# Designing a minibinder for a bacterial DUF3368 protein

How does a small helical protein grip a surface crowded with arginines? This site, on a bacterial DUF3368 domain-containing protein, mixes those long, positive side chains with acidic groups and patches of hydrocarbon. A binder has to fit the mixture while compensating for the water it strips from polar atoms.

Target sequence: MIAVSNTSPLNYLILIGDAHLLEKLYERVMIPQAVLTELQAEGAPASVQEWMANLPGWIEVREVPDPDPTLALDRGEQEAITLAQKVKAGVILLDERRGREAARSRGLMVVGTLGILEAAAEQGLIDLKASLARLQQTTFRAPAILLEEILERHARRKQE

Starting minibinder: GLEEVRRRVAREIPVLMRLIEGFDRRLRERRPPGEDLPPDIEAFIIYAIDQVEEAGREVAAARTEAEARRVYEDLVFFIEVFKRYYGEVLQ

Folding the sequences together gives this model.
């Protein structure tokens, strides 16, 4: 399946050292040019900028010259949703609520950073507790009680 | 059996979605118009919506009653955590 990623999920996966999970979970990983630009900008974390400067060959960067103007979203999200529709992506990777709602209204399957980590843990690719602990050390915002339930659910499913 | 569990989950999904939407509305009513919720609270709401929608897909794909009951059980656990969190926040 083809995955199209927005800025936030890729940013956080790079920060916690788990960006390689995208290659393992998906057949093709695409990002629009706007997302590349955002992750290379001075405002992005230095480690993310460095990672993007040495972009792995499994990430495809795509120009989106005519993003859907009816999307009242930032440029990265506009391009990501437009690209995902054009390539008939199996999933779009998005964390922001408005972008997620827009993508769903267009029939796209949406997965966020937490969902990516859960999918990876279900396939035995990561130690979910360790990955979530690293995520908590970033600017990623989720309450501790949510992360605890995610871990408890993962543990319940493993016992089967 | 399996179809009974599928019907039970299917009936509960719109109820649970309305519950989540109701909590979202009550939280926003406490804030100035147009102001976003705090990011951690919003993340919890987003994840809750995802769990309800995923439960619907998982139960439809389940091949055994045991698989379908696991989906239902996980949803119930999550919704109880959701209710406790928002009970505390709405105080």

All structures and binding outcomes here are computed predictions, not measurements.

The starting binder meets the target mainly through its second and third helices. Each mutant is made from the baseline, meaning the best design so far, and compared with it.

Mutant 1. Glutamate 42 to aspartate and tyrosine 47 to aspartate, both in helix 2, have a detrimental predicted effect on binding. Position 42 keeps its salt bridge to target Arg97. Position 47 gains one to target Arg153, but loses its hydrogen bond to Glu118 and its contact with Ile150. Replacing the ring with a negative charge beside target Glu118 is the likely problem, though neither mutation is tested alone.

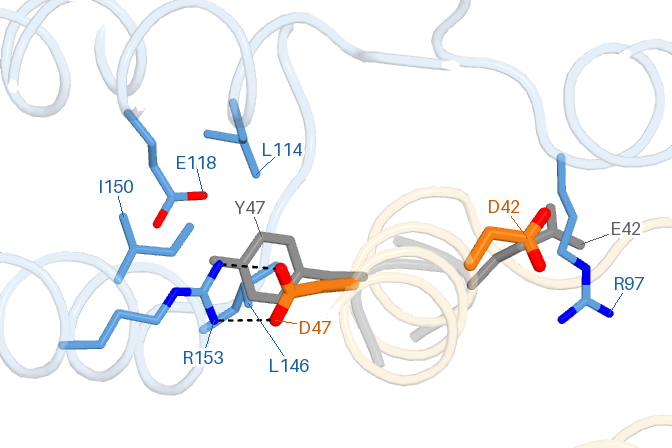
Tyrosine 47 to aspartate and glutamate 42 to aspartate near target Glu118, Arg153 and Arg97, with old side chains gray, new ones orange and target residues blue. Throughout, dashed lines are the polar contacts of just the one model drawn; the text goes by what most predictions agree on, which may be fewer bonds.

Mutant 2. With isoleucine 46 to lysine and isoleucine 49 to glutamine, both in helix 2, the design is modelled as a severely compromised binder. In the baseline, Ile46 rests against target Arg97 and Arg100, while Ile49 grazes Arg104. A lysine among arginines may be repelled, but the mutant cannot be placed reliably on the target, so its contacts are unknown.

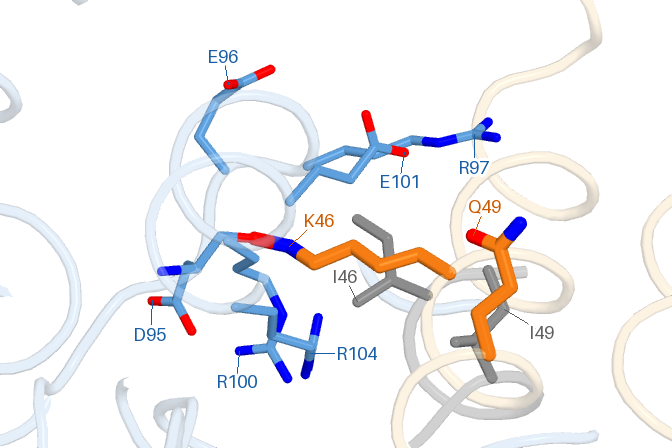
Isoleucine 46 to lysine and isoleucine 49 to glutamine, with target Arg97, Arg100 and Arg104.

Mutant 3. Modelling suggests that, with glutamate 42 to aspartate and aspartate 50 to glutamate, the binder loses affinity. Position 42 again holds target Arg97. Further along helix 2, Asp50 pairs with both target Arg100 and Arg104, whereas the longer glutamate pairs only with Arg100. Binder Ala43 also loses contact with target Ala142. Both mutations preserve charge, which points to geometry as the cause.

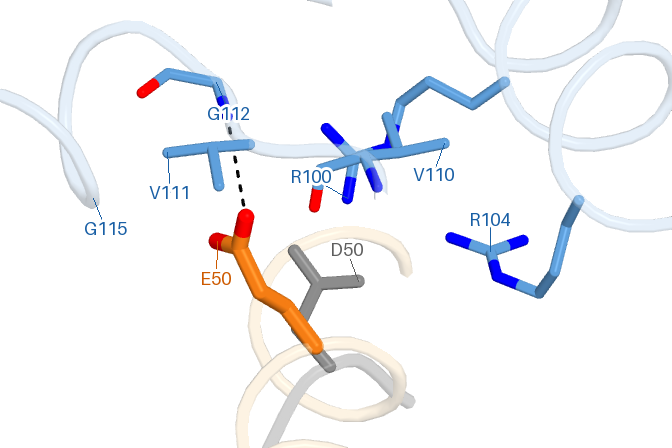
Aspartate 50 to glutamate beside target Arg100 and Arg104.

Mutant 4. Combining aspartate 36 to serine with proline 39 to glutamine is predicted to be about neutral for binding. Position 36 sits in a loop and makes no lasting target contact in either form. In helix 2, Gln39 lies against target Arg141 as proline does, and binder Asp40 now touches that arginine too. Neither mutation is kept.

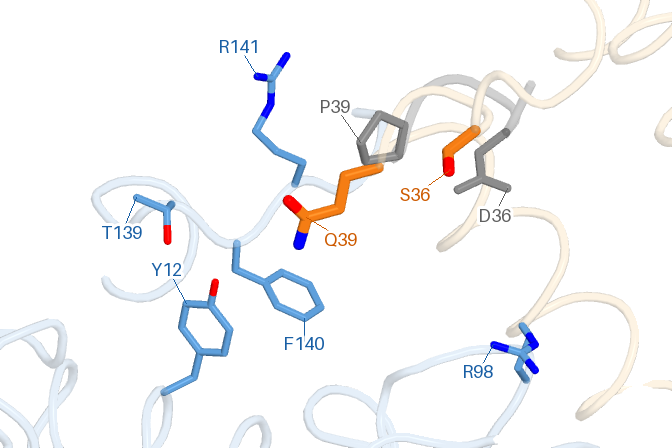
Proline 39 to glutamine and aspartate 36 to serine, with target Phe140 and Arg141.

Mutant 5. Given phenylalanine 44 to tyrosine and aspartate 74 to asparagine, the design is expected to bind far less strongly. In helix 2, Tyr44 keeps the contacts with target Pro143 and Leu146 and adds Ile145. In helix 3, Asn74 trades salt bridges to target Arg156 and Arg157 for a hydrogen bond to Arg156, while binder Glu54 picks up bridges to Arg153 and Arg157. The lost charge may be responsible, but so may the new hydroxyl on a nonpolar patch.

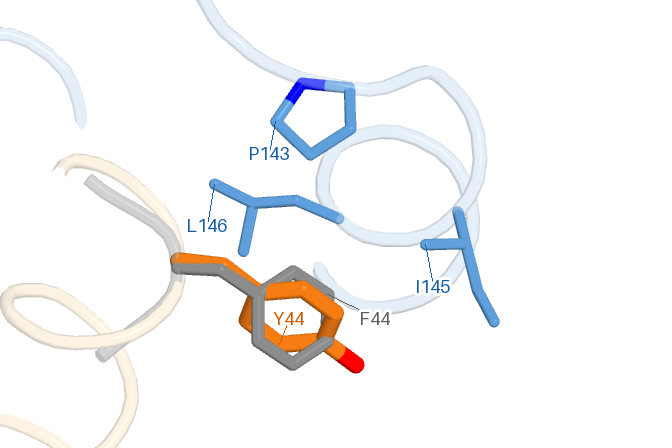
Phenylalanine 44 to tyrosine beside target Pro143, Ile145 and Leu146.

Mutant 6. The computed effect of alanine 43 to threonine together with arginine 70 to glutamine is strongly favorable. In helix 2, Thr43 retains alanine's contact with target Ala142, reaches Phe140 and hydrogen-bonds to the backbone of Arg141, a residue that binder Asp40 now also touches. In helix 3, Gln70 gives up a salt bridge to target Glu160 but rests against Arg157 without a competing positive charge. A closer fit and relief of repulsion could both contribute. This double mutant becomes the baseline.

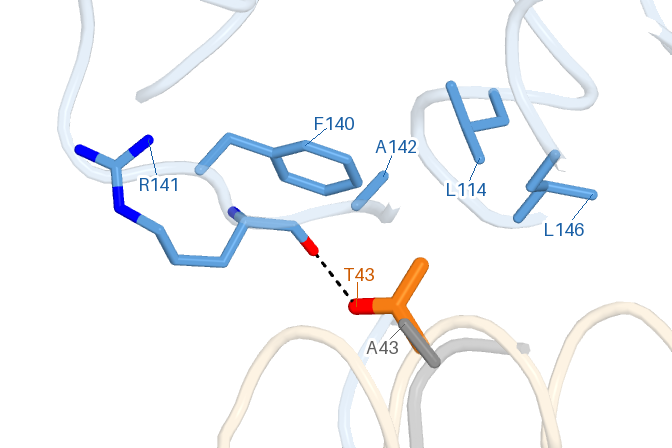
Alanine 43 to threonine beside target Phe140, Arg141 and Ala142.

Mutant 7. The alanine 66 to arginine mutant behaves in prediction much like the baseline. Ala66, in helix 3, has no persistent target contact, and arginine only brushes target Glu160, probably too lightly for the opposite charges to matter. Alanine stays.

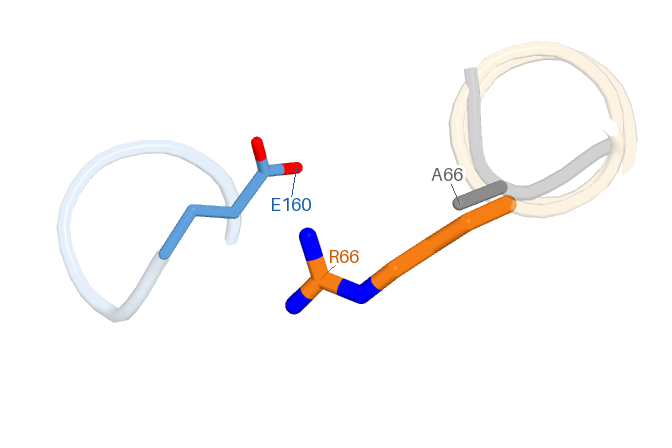
Alanine 66 to arginine near target Glu160.

Mutant 8. On changing arginine 84 to threonine, the binder roughly retains its modelled affinity. Either side chain at this helix 3 position touches target Ile145, suggesting that the charge is dispensable. Binder Tyr47 gains a hydrogen bond to target Arg153 without evident benefit, and the baseline stands.

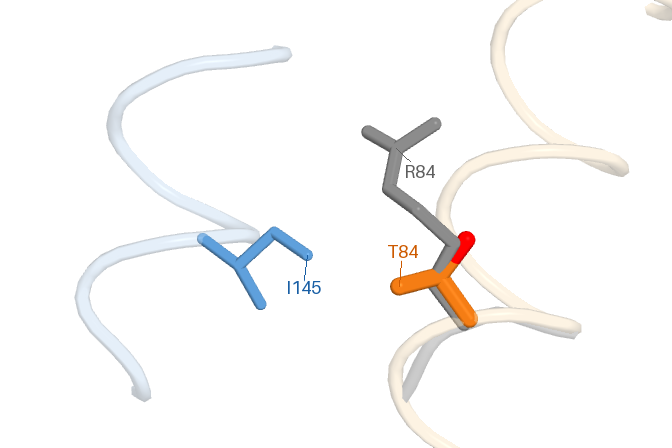
Arginine 84 to threonine beside target Ile145.

Mutant 9. Threonine 43 to tryptophan is predicted to hinder binding. Tryptophan keeps the contact with target Phe140 and the hydrogen bond to the Arg141 backbone, and reaches Asp95 while leaving Ala142. Meanwhile, binder Asp40 loses its contacts with target Arg141 and Ala142. The bulky ring may stop this part of helix 2 from settling against the target's loop.

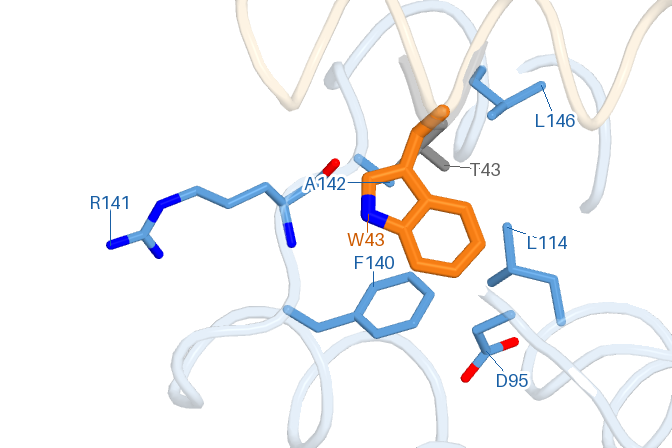
Threonine 43 to tryptophan among target Asp95, Phe140, Arg141 and Ala142.

Mutant 10. With tyrosine 85 to glutamate, the design is expected to bind less strongly. The tyrosine, in helix 3, covers target Pro143 and Ile145, while glutamate touches only Ile145. Binder Phe78 gains contact with target Leu146, but binder Gln70 and Arg84 lose theirs with Arg157 and Ile145, respectively. A carboxylate seems a poor substitute for a ring on this nonpolar surface.

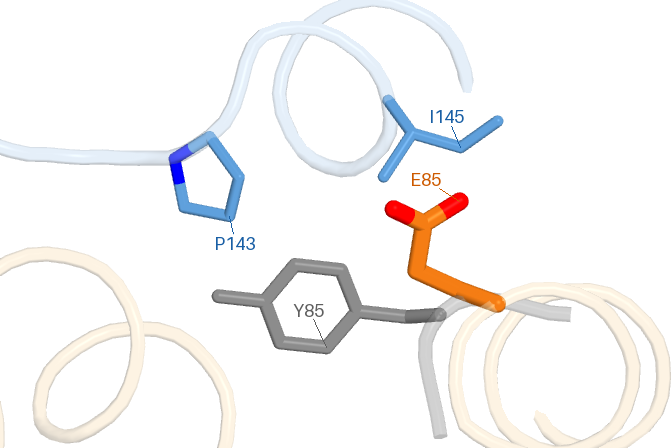
Tyrosine 85 to glutamate beside target Pro143 and Ile145.

Mutant 11. The predicted effect of valine 81 to arginine, in helix 3, is about neutral. Arginine preserves valine's contacts with target Ile145 and Glu149 and adds salt bridges to Glu149 and Glu152. Losses elsewhere, including the bridge from binder Asp74 to target Arg153, may offset these gains. Valine stays.

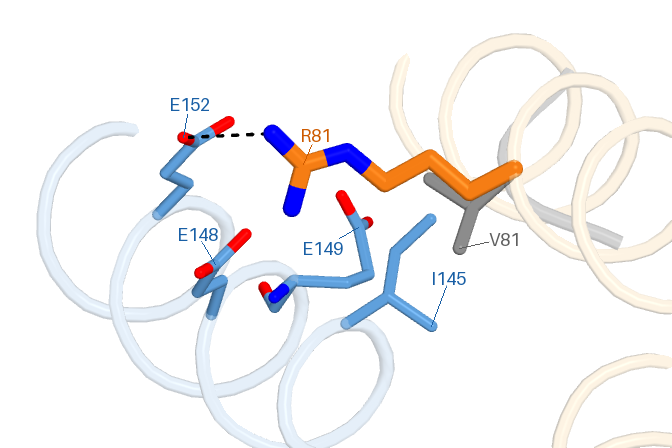
Valine 81 to arginine near target Ile145, Glu149 and Glu152.

Mutant 12. Carrying threonine 43 to phenylalanine and phenylalanine 78 to glutamate, the design is modelled as a much poorer binder. Phe43 touches target Leu114 and Phe140 but lacks threonine's backbone hydrogen bond, and binder Asp40 again parts from target Arg141 and Ala142. In helix 3, Phe78 only skims target Leu146 and Glu149, whereas Glu78 brings a like charge close to Glu149. Either mutation could be costly.

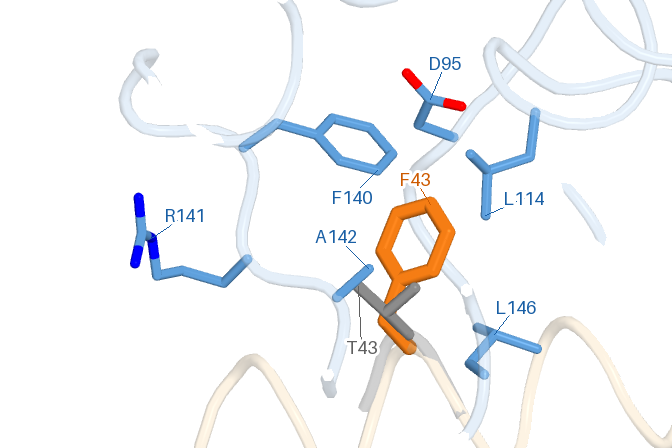
Threonine 43 to phenylalanine near target Leu114 and Phe140.

Mutant 13. Modelling suggests that isoleucine 45 to asparagine leaves affinity about unchanged. Ile45, in helix 2, makes only glancing contact with target Arg97, and asparagine makes no consistent contact, so there is apparently little to lose. The mutation is not carried forward.

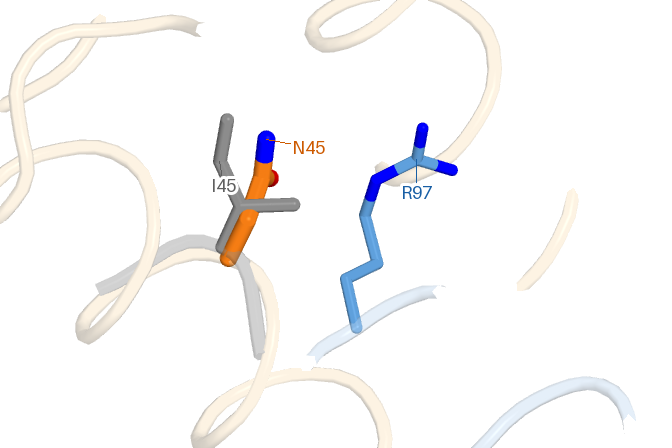
Isoleucine 45 to asparagine near target Arg97.

Mutant 14. Glutamine 70 to valine is predicted to help binding. Both side chains lie against target Arg157, and binder Gln51 loses a hydrogen bond to target Arg153, so the contacts do not explain the gain. Valine may simply suit the hydrocarbon stretch of the arginine. This mutant becomes the baseline.

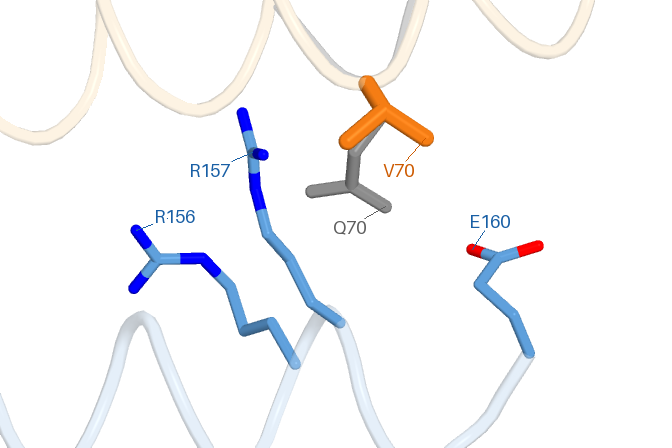
Glutamine 70 to valine near target Arg156, Arg157 and Glu160.

Mutant 15. Given threonine 43 to aspartate and tyrosine 47 to methionine, the design is expected to bind far less strongly. Asp43 forms a salt bridge with target Arg141 but loses the hydrogen bond to its backbone. Met47 touches target Leu114 and Leu146, giving up tyrosine's contacts with Glu118 and Ile150. Binder Asp40 loses target Arg141 and Ala142, and binder Glu54 loses its bridge to Arg153. The missing hydrogen bonds plausibly matter, though the two mutations cannot be separated.

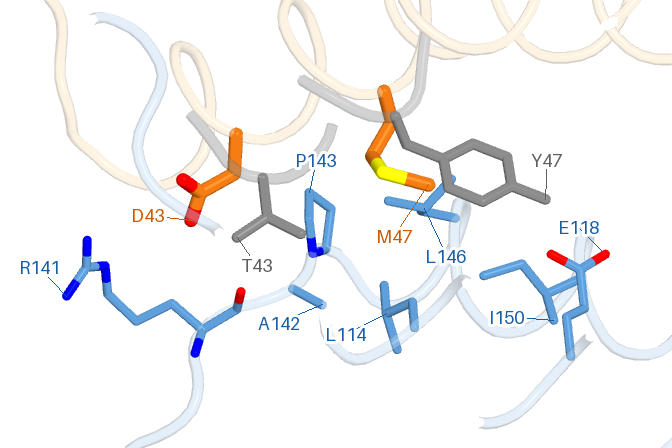
Tyrosine 47 to methionine and threonine 43 to aspartate, with target Glu118, Arg141 and Leu146.

The best design overall is mutant 14, which differs from the start by alanine 43 to threonine and arginine 70 to valine. It is predicted to bind far better than the starting design, and its interface is modelled with confidence.

Final sequence: GLEEVRRRVAREIPVLMRLIEGFDRRLRERRPPGEDLPPDIETFIIYAIDQVEEAGREVAAARTEAEARVVYEDLVFFIEVFKRYYGEVLQ

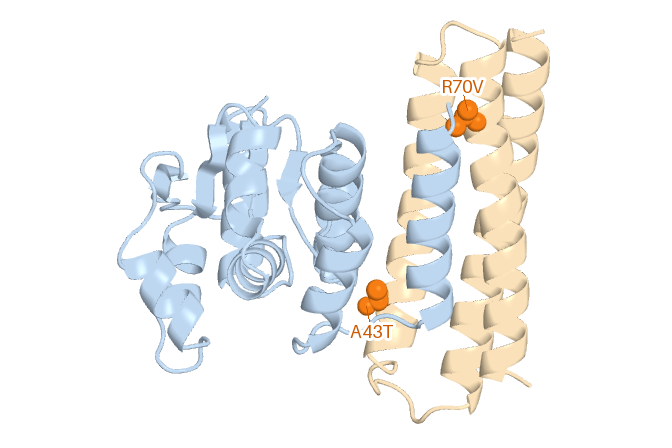
The final complex, with the target pale blue, the binder pale orange and the changed side chains, Thr43 and Val70, as orange spheres.

What does this target want? The predictions favor well-placed acids opposite its arginines: binder Asp24 and Glu42 at Arg97, Asp50 between Arg100 and Arg104, and Glu54, Glu58 and Asp74 along the cluster of Arg153, Arg156 and Arg157. Nonpolar side chains also fit beside them, with binder Ile46 against Arg97 and Arg100, and Val70 preferred to glutamine against Arg157.

The favored design covers the target's Pro143, Ile145 and Leu146 with the rings of Phe44, Tyr47 and Tyr85, and Tyr47 also hydrogen-bonds to target Glu118. At binder position 43, the models point to a small, neutral, polar side chain that can reach the backbone of the target's loop.

The predictions argue against tryptophan at binder position 43 and glutamate at 85. More tentatively, because the evidence comes from paired mutations, they discourage putting like charges together, replacing Tyr47, lengthening Asp50 or neutralizing Asp74. An added salt bridge is no guarantee of better predicted binding, especially when nearby contacts are lost.